# Fitting a minibinder to a response regulator

How can a small helical protein cover an oily patch while satisfying the charged groups around it? That is the problem posed by this site on a response regulator transcription factor from Pseudomonadota, where leucine, valine and alanine side chains lie close to arginines and acidic residues. The structures and binding effects described here are plausible, but all are computed and none has been measured.

The target sequence, which may be one domain of the protein, is: MCDPSLSPCLIGIVDDERAVRRGLSNLLKSAGYRTECFASGEALLESGPREGIAILILDIKLGGLDGFEVQRRLADSGTCMPVIFVSSYGDEAVRKRAMDAGAFAFRSKPIDVDALLDDIETILEARRSAG

The 80-residue starting binder is: MSRRDARAALLLRIAEDFADIIEEGEDDPEALEELAEEFTEFAKKIVDDFDRSGLSSHEVSRSVFVFFQNVPAELDERRQ

Co-folded model of the target and the binder:
Amino acid sequence: MCDPSLSPCLIGIVDDERAVRRGLSNLLKSAGYRTECFASGEALLESGPREGIAILILDIKLGGLDGFEVQRRLADSGTCMPVIFVSSYGDEAVRKRAMDAGAFAFRSKPIDVDALLDDIETILEARRSAG
Amino acid sequence: MSRRDARAALLLRIAEDFADIIEEGEDDPEALEELAEEFTEFAKKIVDDFDRSGLSSHEVSRSVFVFFQNVPAELDERRQ
């Protein structure tokens, strides 16, 4: 449960591009979040899903398991956090697949910072209101 | 913190991010030289923006993220 009075929310980042991983991590930390970064889907899955991860930002095109497969494996293991997919392609078919799979949002690279931060706030506000 | 101290901290943070990216990236000397030139121009712009109106930590992180998101595509085009 992400409660600002207790600790900053932890956001997971899975992207095989170092610049995106580091840049996004620093951006989110500057906005008041904690981050955990993974260079591959396998790295995330091998570390075991962190129960504290409130939101997962997940690149679709990864060198190994793609982002859809990663999401599916997390769900199969009982890990259910909101996913924001990111992709180098603005292909409508990929976007539809992401949304049909239950993603909170789909964002094209280069990532629109304002849109991403709005997605995160919307997820967190929805969680607080569900109580 | 004085404005000069905040400016120095800004530059150190940007330099650390750049160093981390080039230290672990693919090592093509010509591509690294071009990246260094683009980074130098970017850093001058950030310093100018800070001197003109100040920048928060968030504004800096935002600008750095945008800069580095575009760098791999530019390098790929030049290696054509």

From the binder's first helix, D20 forms a salt bridge with target R22, and E24 rests against target R18. Its third helix presents H58, R62, F65 and Q69. R62 pairs with target D114, and Q69 hydrogen-bonds to the backbone of target I111. Each variant is built from, and compared with, the best design so far, called the parent.

## R13M/F65M

What happens when methionine replaces both an arginine in the first helix and a phenylalanine in the third?

Computed binding goes down sharply, and the binder no longer has a reliable placement. In the parent, R13 only grazes target N26, whereas F65 lies against target G23, L24, L27, I111 and V113. Losing that ring is the likelier cause, although the paired changes cannot be separated here. The starting design remains the parent.

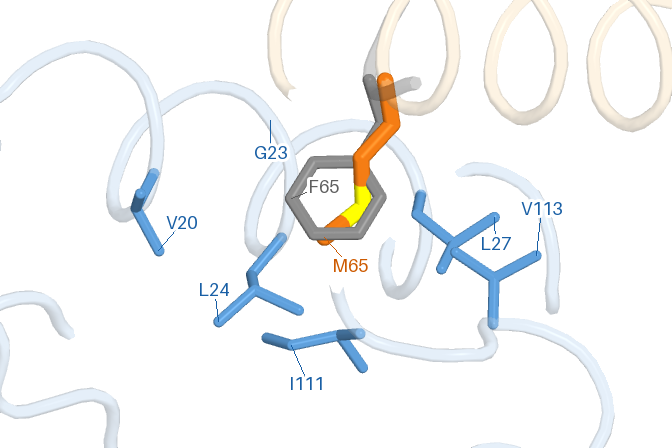
F65M near target L24, L27, I111 and V113, with the old side chain gray, the new one orange and target residues blue. The close-ups each come from a single predicted structure, whose polar contacts are dashed; the text goes by what most predictions agree on, which may be fewer bonds.

## F65I

How does isoleucine compare with phenylalanine at binder position 65?

It sends computed binding far down, again leaving no trustworthy model of the complex. Isoleucine is hydrophobic, but it is shorter and branches close to the backbone. It probably cannot cover the stretch from target G23 to V113 as a flat ring does. F65 stays.

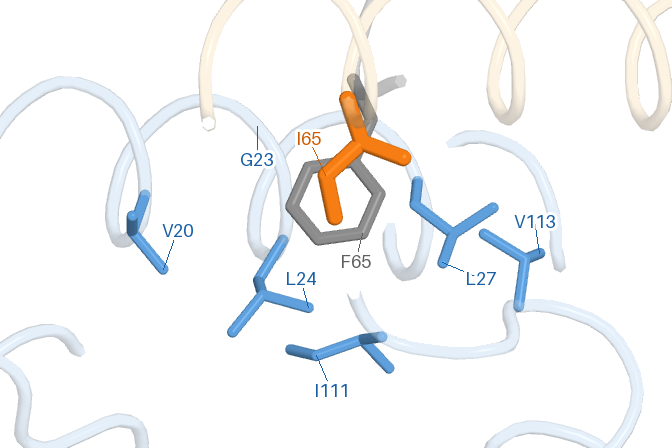
F65I beside target G23, L24, L27 and V113.

## H58Y/P72S

What follows from these two changes in the third helix?

Computed binding goes up by a wide margin. H58 hydrogen-bonds to target S30, while the larger Y58 lies against target L27, A31 and L117. Binder S61 also comes to rest on L27. P72 has no consistent partner, and S72 just brushes target E17, but serine restores the backbone NH that proline lacks and may steady the helix. Either change could be responsible, and both are carried into the new parent.

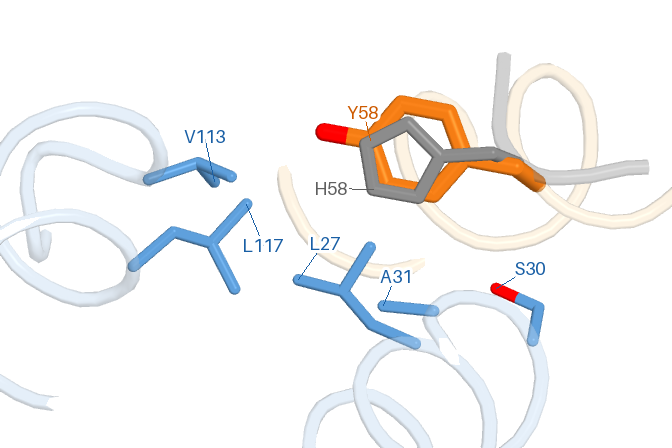
H58Y among target L27, S30, A31 and L117.

## F65Q

What does glutamine do at binder position 65?

The result is a large drop in computed binding, with no dependable pose. A polar amide is presumably a poor substitute for a ring against target L24, L27, I111 and V113, since it would give up water and find few hydrogen-bond partners. The parent is unchanged.

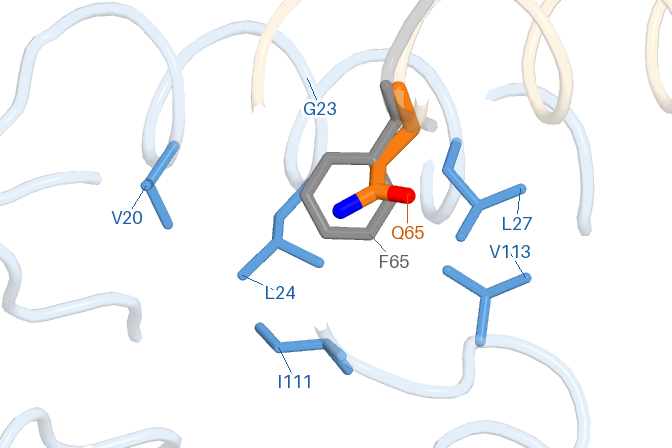
F65Q facing target L24, L27, I111 and V113.

## S57Y

How does the binder fare with tyrosine at position 57 of its third helix?

Computed binding goes down. S57 scarcely reaches target S30, and Y57 makes fuller contact with it. Binder D20 also settles against target R18, but S61 loses its contact with target L27. The bulky ring may shift the helix unfavorably, though the contacts do not establish this. Serine is kept.

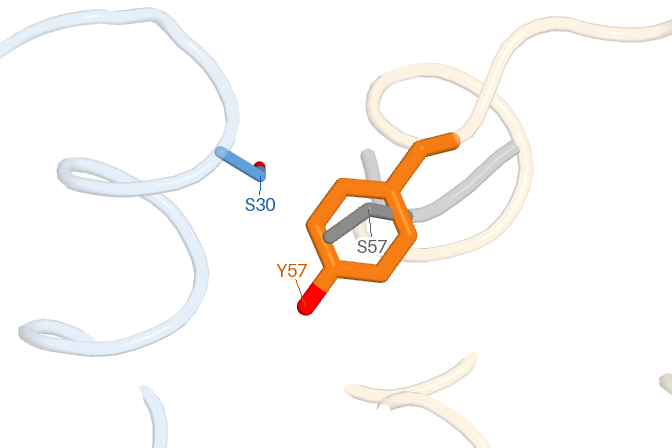
S57Y next to target S30.

## Y58H

What if binder position 58 returns to histidine while S72 stays?

Computed binding holds about level. The tyrosine's contacts with target L27, A31 and L117 give way to histidine's hydrogen bond with S30, and either arrangement seems to serve. This variant differs from the start only by P72S, which points to removal of the proline as the main source of the earlier gain. The parent keeps Y58.

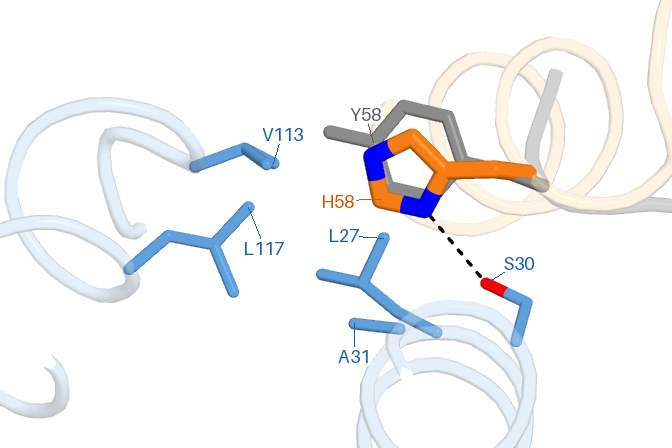
Y58H near target L27, S30, A31 and L117.

## F68I

What is the effect of isoleucine at position 68, one helical turn beyond binder F65?

Computed binding goes up strongly. F68 touches target A19, while I68 sits against both A19 and V20. Elsewhere, binder D20 gains contact with target R18, S61 moves from target L27 to N26, and F65 loses touch with target I111. A compact side chain probably fits this spot better and lets the binder reseat itself. This variant becomes the parent.

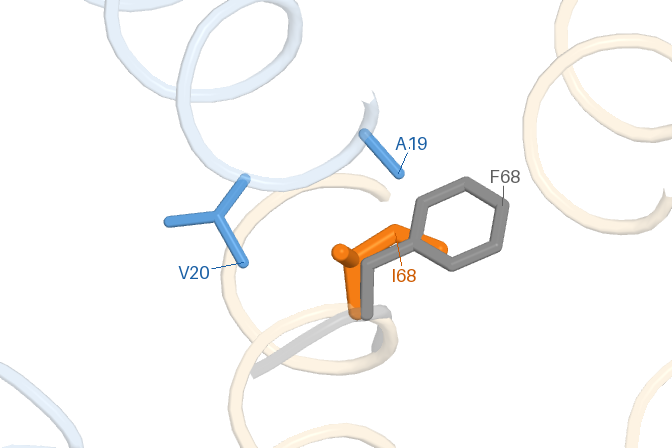
F68I against target A19 and V20.

## S57E/S61A

What comes of replacing two serines on the third helix?

Computed binding hardly moves. E57 skims target S30 just as serine does, and A61 keeps the contact with target N26. Neither hydroxyl appears essential, and neither change is adopted.

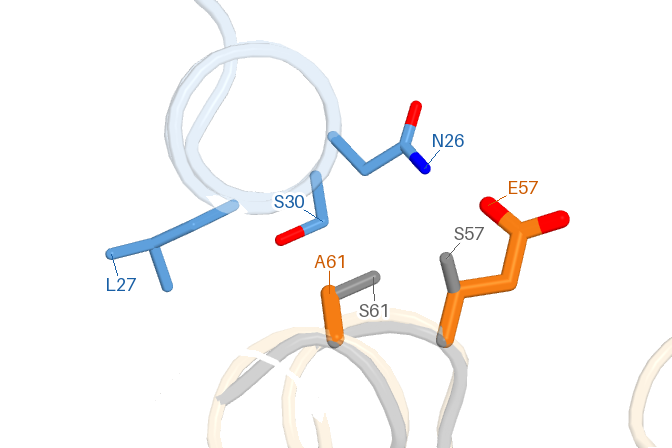
S57E/S61A near target N26, L27 and S30.

## R62K

How do lysine and arginine compare at binder position 62?

They give about the same computed binding. Both lay a hydrocarbon stem against target V113 and form a salt bridge with D114, so a long, positive side chain seems sufficient. Binder S61 loses contact with target N26 at no evident cost. R62 stays.

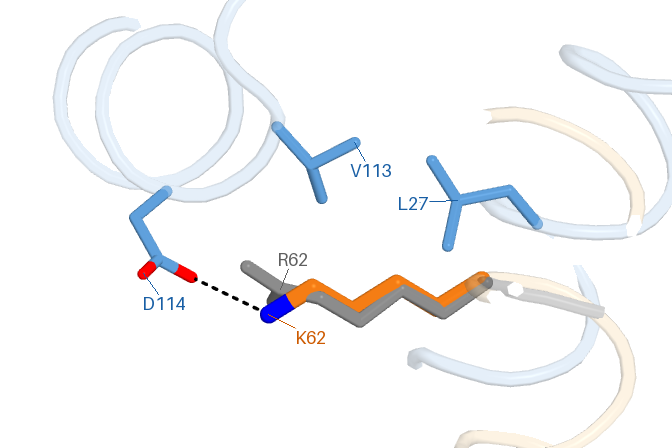
R62K beside target L27, V113 and D114.

## D17W/Q69V

What happens when a polar residue on each contacting helix turns hydrophobic?

Computed binding goes down steeply. Binder D17 touches target A19 and forms a salt bridge with R22, whereas W17 lies against N26 instead. Q69 contacts target P110 and I111 and bonds to the I111 backbone, but V69 retains only the P110 contact.

Binder D20 and E24 gain contacts around target E17, R18 and A19, while I21 leaves A19 and S61 leaves N26. The lost salt bridge and the lost hydrogen bond could each contribute, and the parent stands.

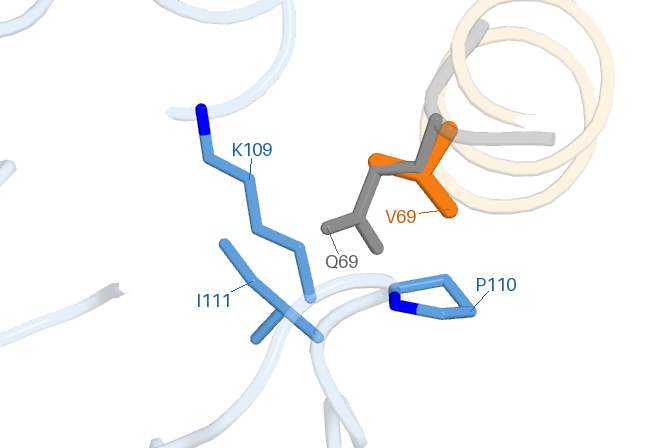
Q69V near target K109, P110 and I111.

## S57E

What does glutamate at binder position 57 do alone?

It leaves computed binding essentially unchanged. Like serine, it makes only glancing contact with target S30, and its charge probably stays in water. The similar result for S57E/S61A suggests that S61A is also close to neutral. The parent keeps S57.

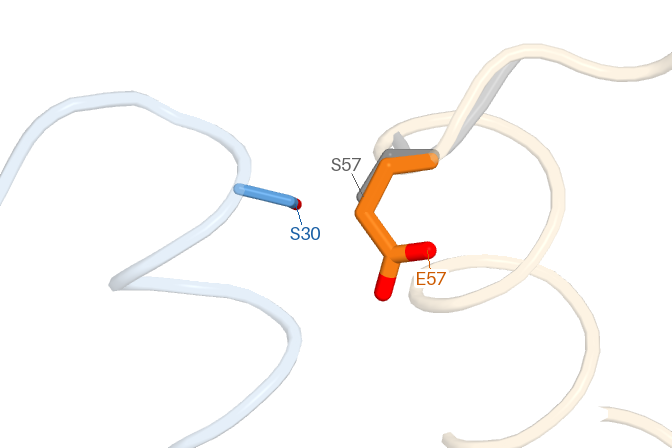
S57E alongside target S30.

## D17W/Q80D

How does tryptophan at binder position 17 fare when paired with aspartate at the chain's end?

Down goes computed binding, and by a lot. W17 again trades target A19 and the R22 salt bridge for N26, with similar shifts at binder D20, E24 and S61. D80 gives up only a faint contact with target Y89. D17W is common to two large losses and is the likely cause, although it is never tested alone. Both changes are dropped.

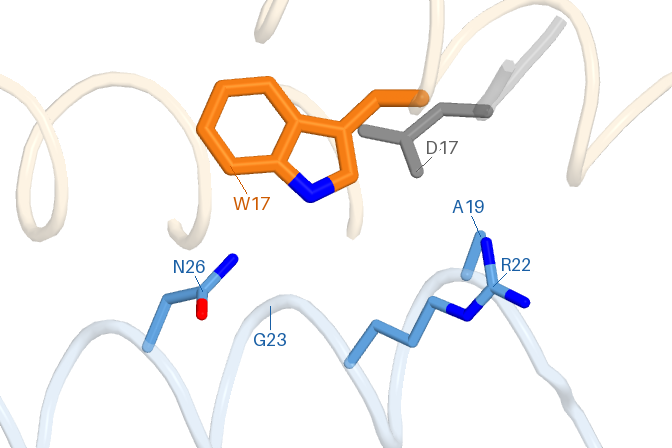
D17W near target A19, R22, G23 and N26.

## V66E

What does a negative charge do at position 66, next to binder F65?

Computed binding stays roughly where it is. V66 only just reaches target V113, while the longer E66 rests against it, perhaps leaving its carboxylate in water. The extra contact brings no clear benefit, so valine remains.

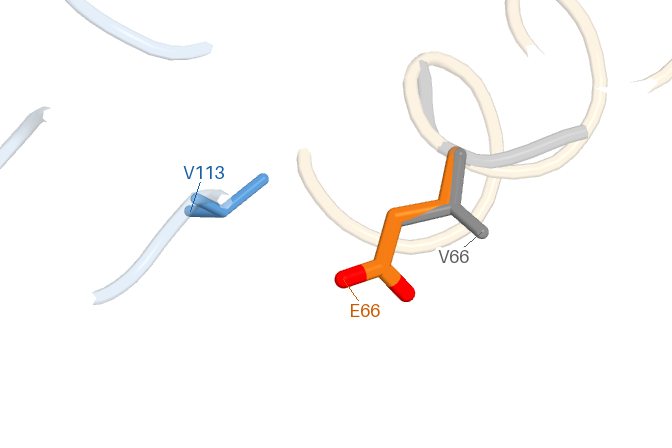
V66E next to target V113.

## R13Y/V66A

What results from a ring at binder position 13 and a smaller side chain at 66?

This pair takes computed binding down. Where R13 grazes target N26, Y13 hydrogen-bonds to it and leans on R22. A66 loses valine's slight contact with target V113. Binder F65 regains target I111, and S61 moves from N26 to L27. These mostly added contacts do not explain the decline, and neither change can be singled out. The parent is retained.

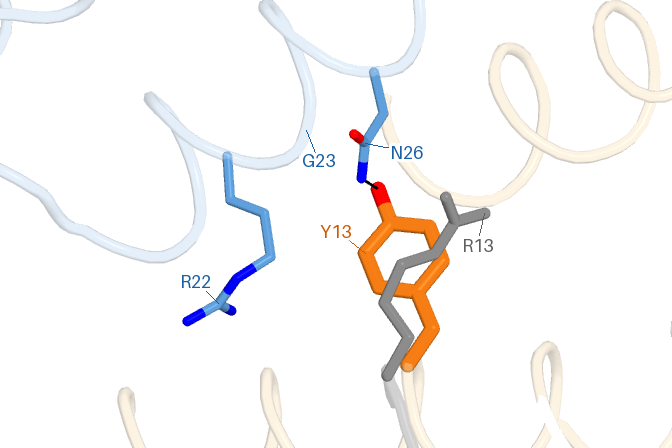
R13Y beside target R22, G23 and N26.

## D17Q/R62N

What happens when neutral amides replace these two charged binder residues?

Computed binding goes down. Q17 touches target R22 and hydrogen-bonds to the A19 backbone, but lacks aspartate's salt bridge. The short N62 loses the pairing with target D114 and only brushes L27 and V113. Binder D20 also loses its salt bridge to target R18, though it and E24 gain other contacts. Weaker charge pairing is a reasonable explanation, but each change's share is unknown. Neither is kept.

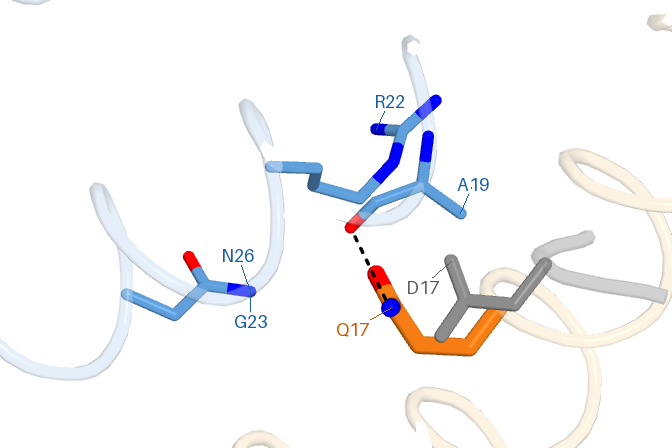
D17Q near target A19, R22, G23 and N26.

## F65M

What does methionine at binder position 65 do alone, in a parent that carries Y58, I68 and S72?

Computed binding goes down, though the complex keeps a defined pose. M65 still meets target G23 and L24 but loses L27 and V113, and a new contact between binder E24 and target R18 does not compensate. As with isoleucine and glutamine, the ring's breadth seems to be what is missing. F65 stays.

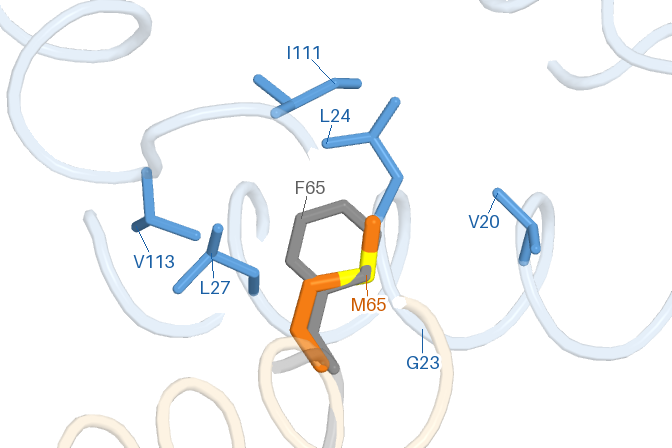
F65M facing target G23, L24, L27 and V113.

## What this target asks of a binder

The best design overall is: MSRRDARAALLLRIAEDFADIIEEGEDDPEALEELAEEFTEFAKKIVDDFDRSGLSSYEVSRSVFVFIQNVSAELDERRQ

It carries H58Y/F68I/P72S, with a confidently modelled interface and computed binding far above that of the start.

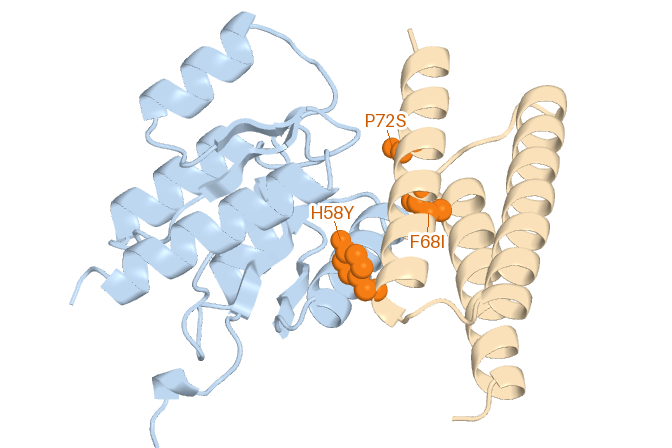
The final complex, with the target pale blue, the binder pale orange and the side chains that differ from the start as orange spheres.

The predictions favor a third helix with phenylalanine at 65, covering target G23, L24, L27 and V113, and compact isoleucine at 68, against A19 and V20. They prefer serine to proline at 72, where it hydrogen-bonds to target E17 in the final model. Position 58 accepts tyrosine or histidine.

Around this core, the favored designs match the target's charges. Binder D17 and D20 pair with target R22, D20 and E23 pair with R18, and arginine or lysine at 62 meets D114. Q69 bonds to the I111 backbone, although its own contribution is not isolated. Binder D76 lies near the like-charged target E17, a possible weakness that remains untested.

Positions 57, 61 and 66 tolerate some substitutions with no predicted gain. The predictions argue against replacing the ring at 65, putting tyrosine at 57, or giving up the salt bridges, particularly for tryptophan at 17.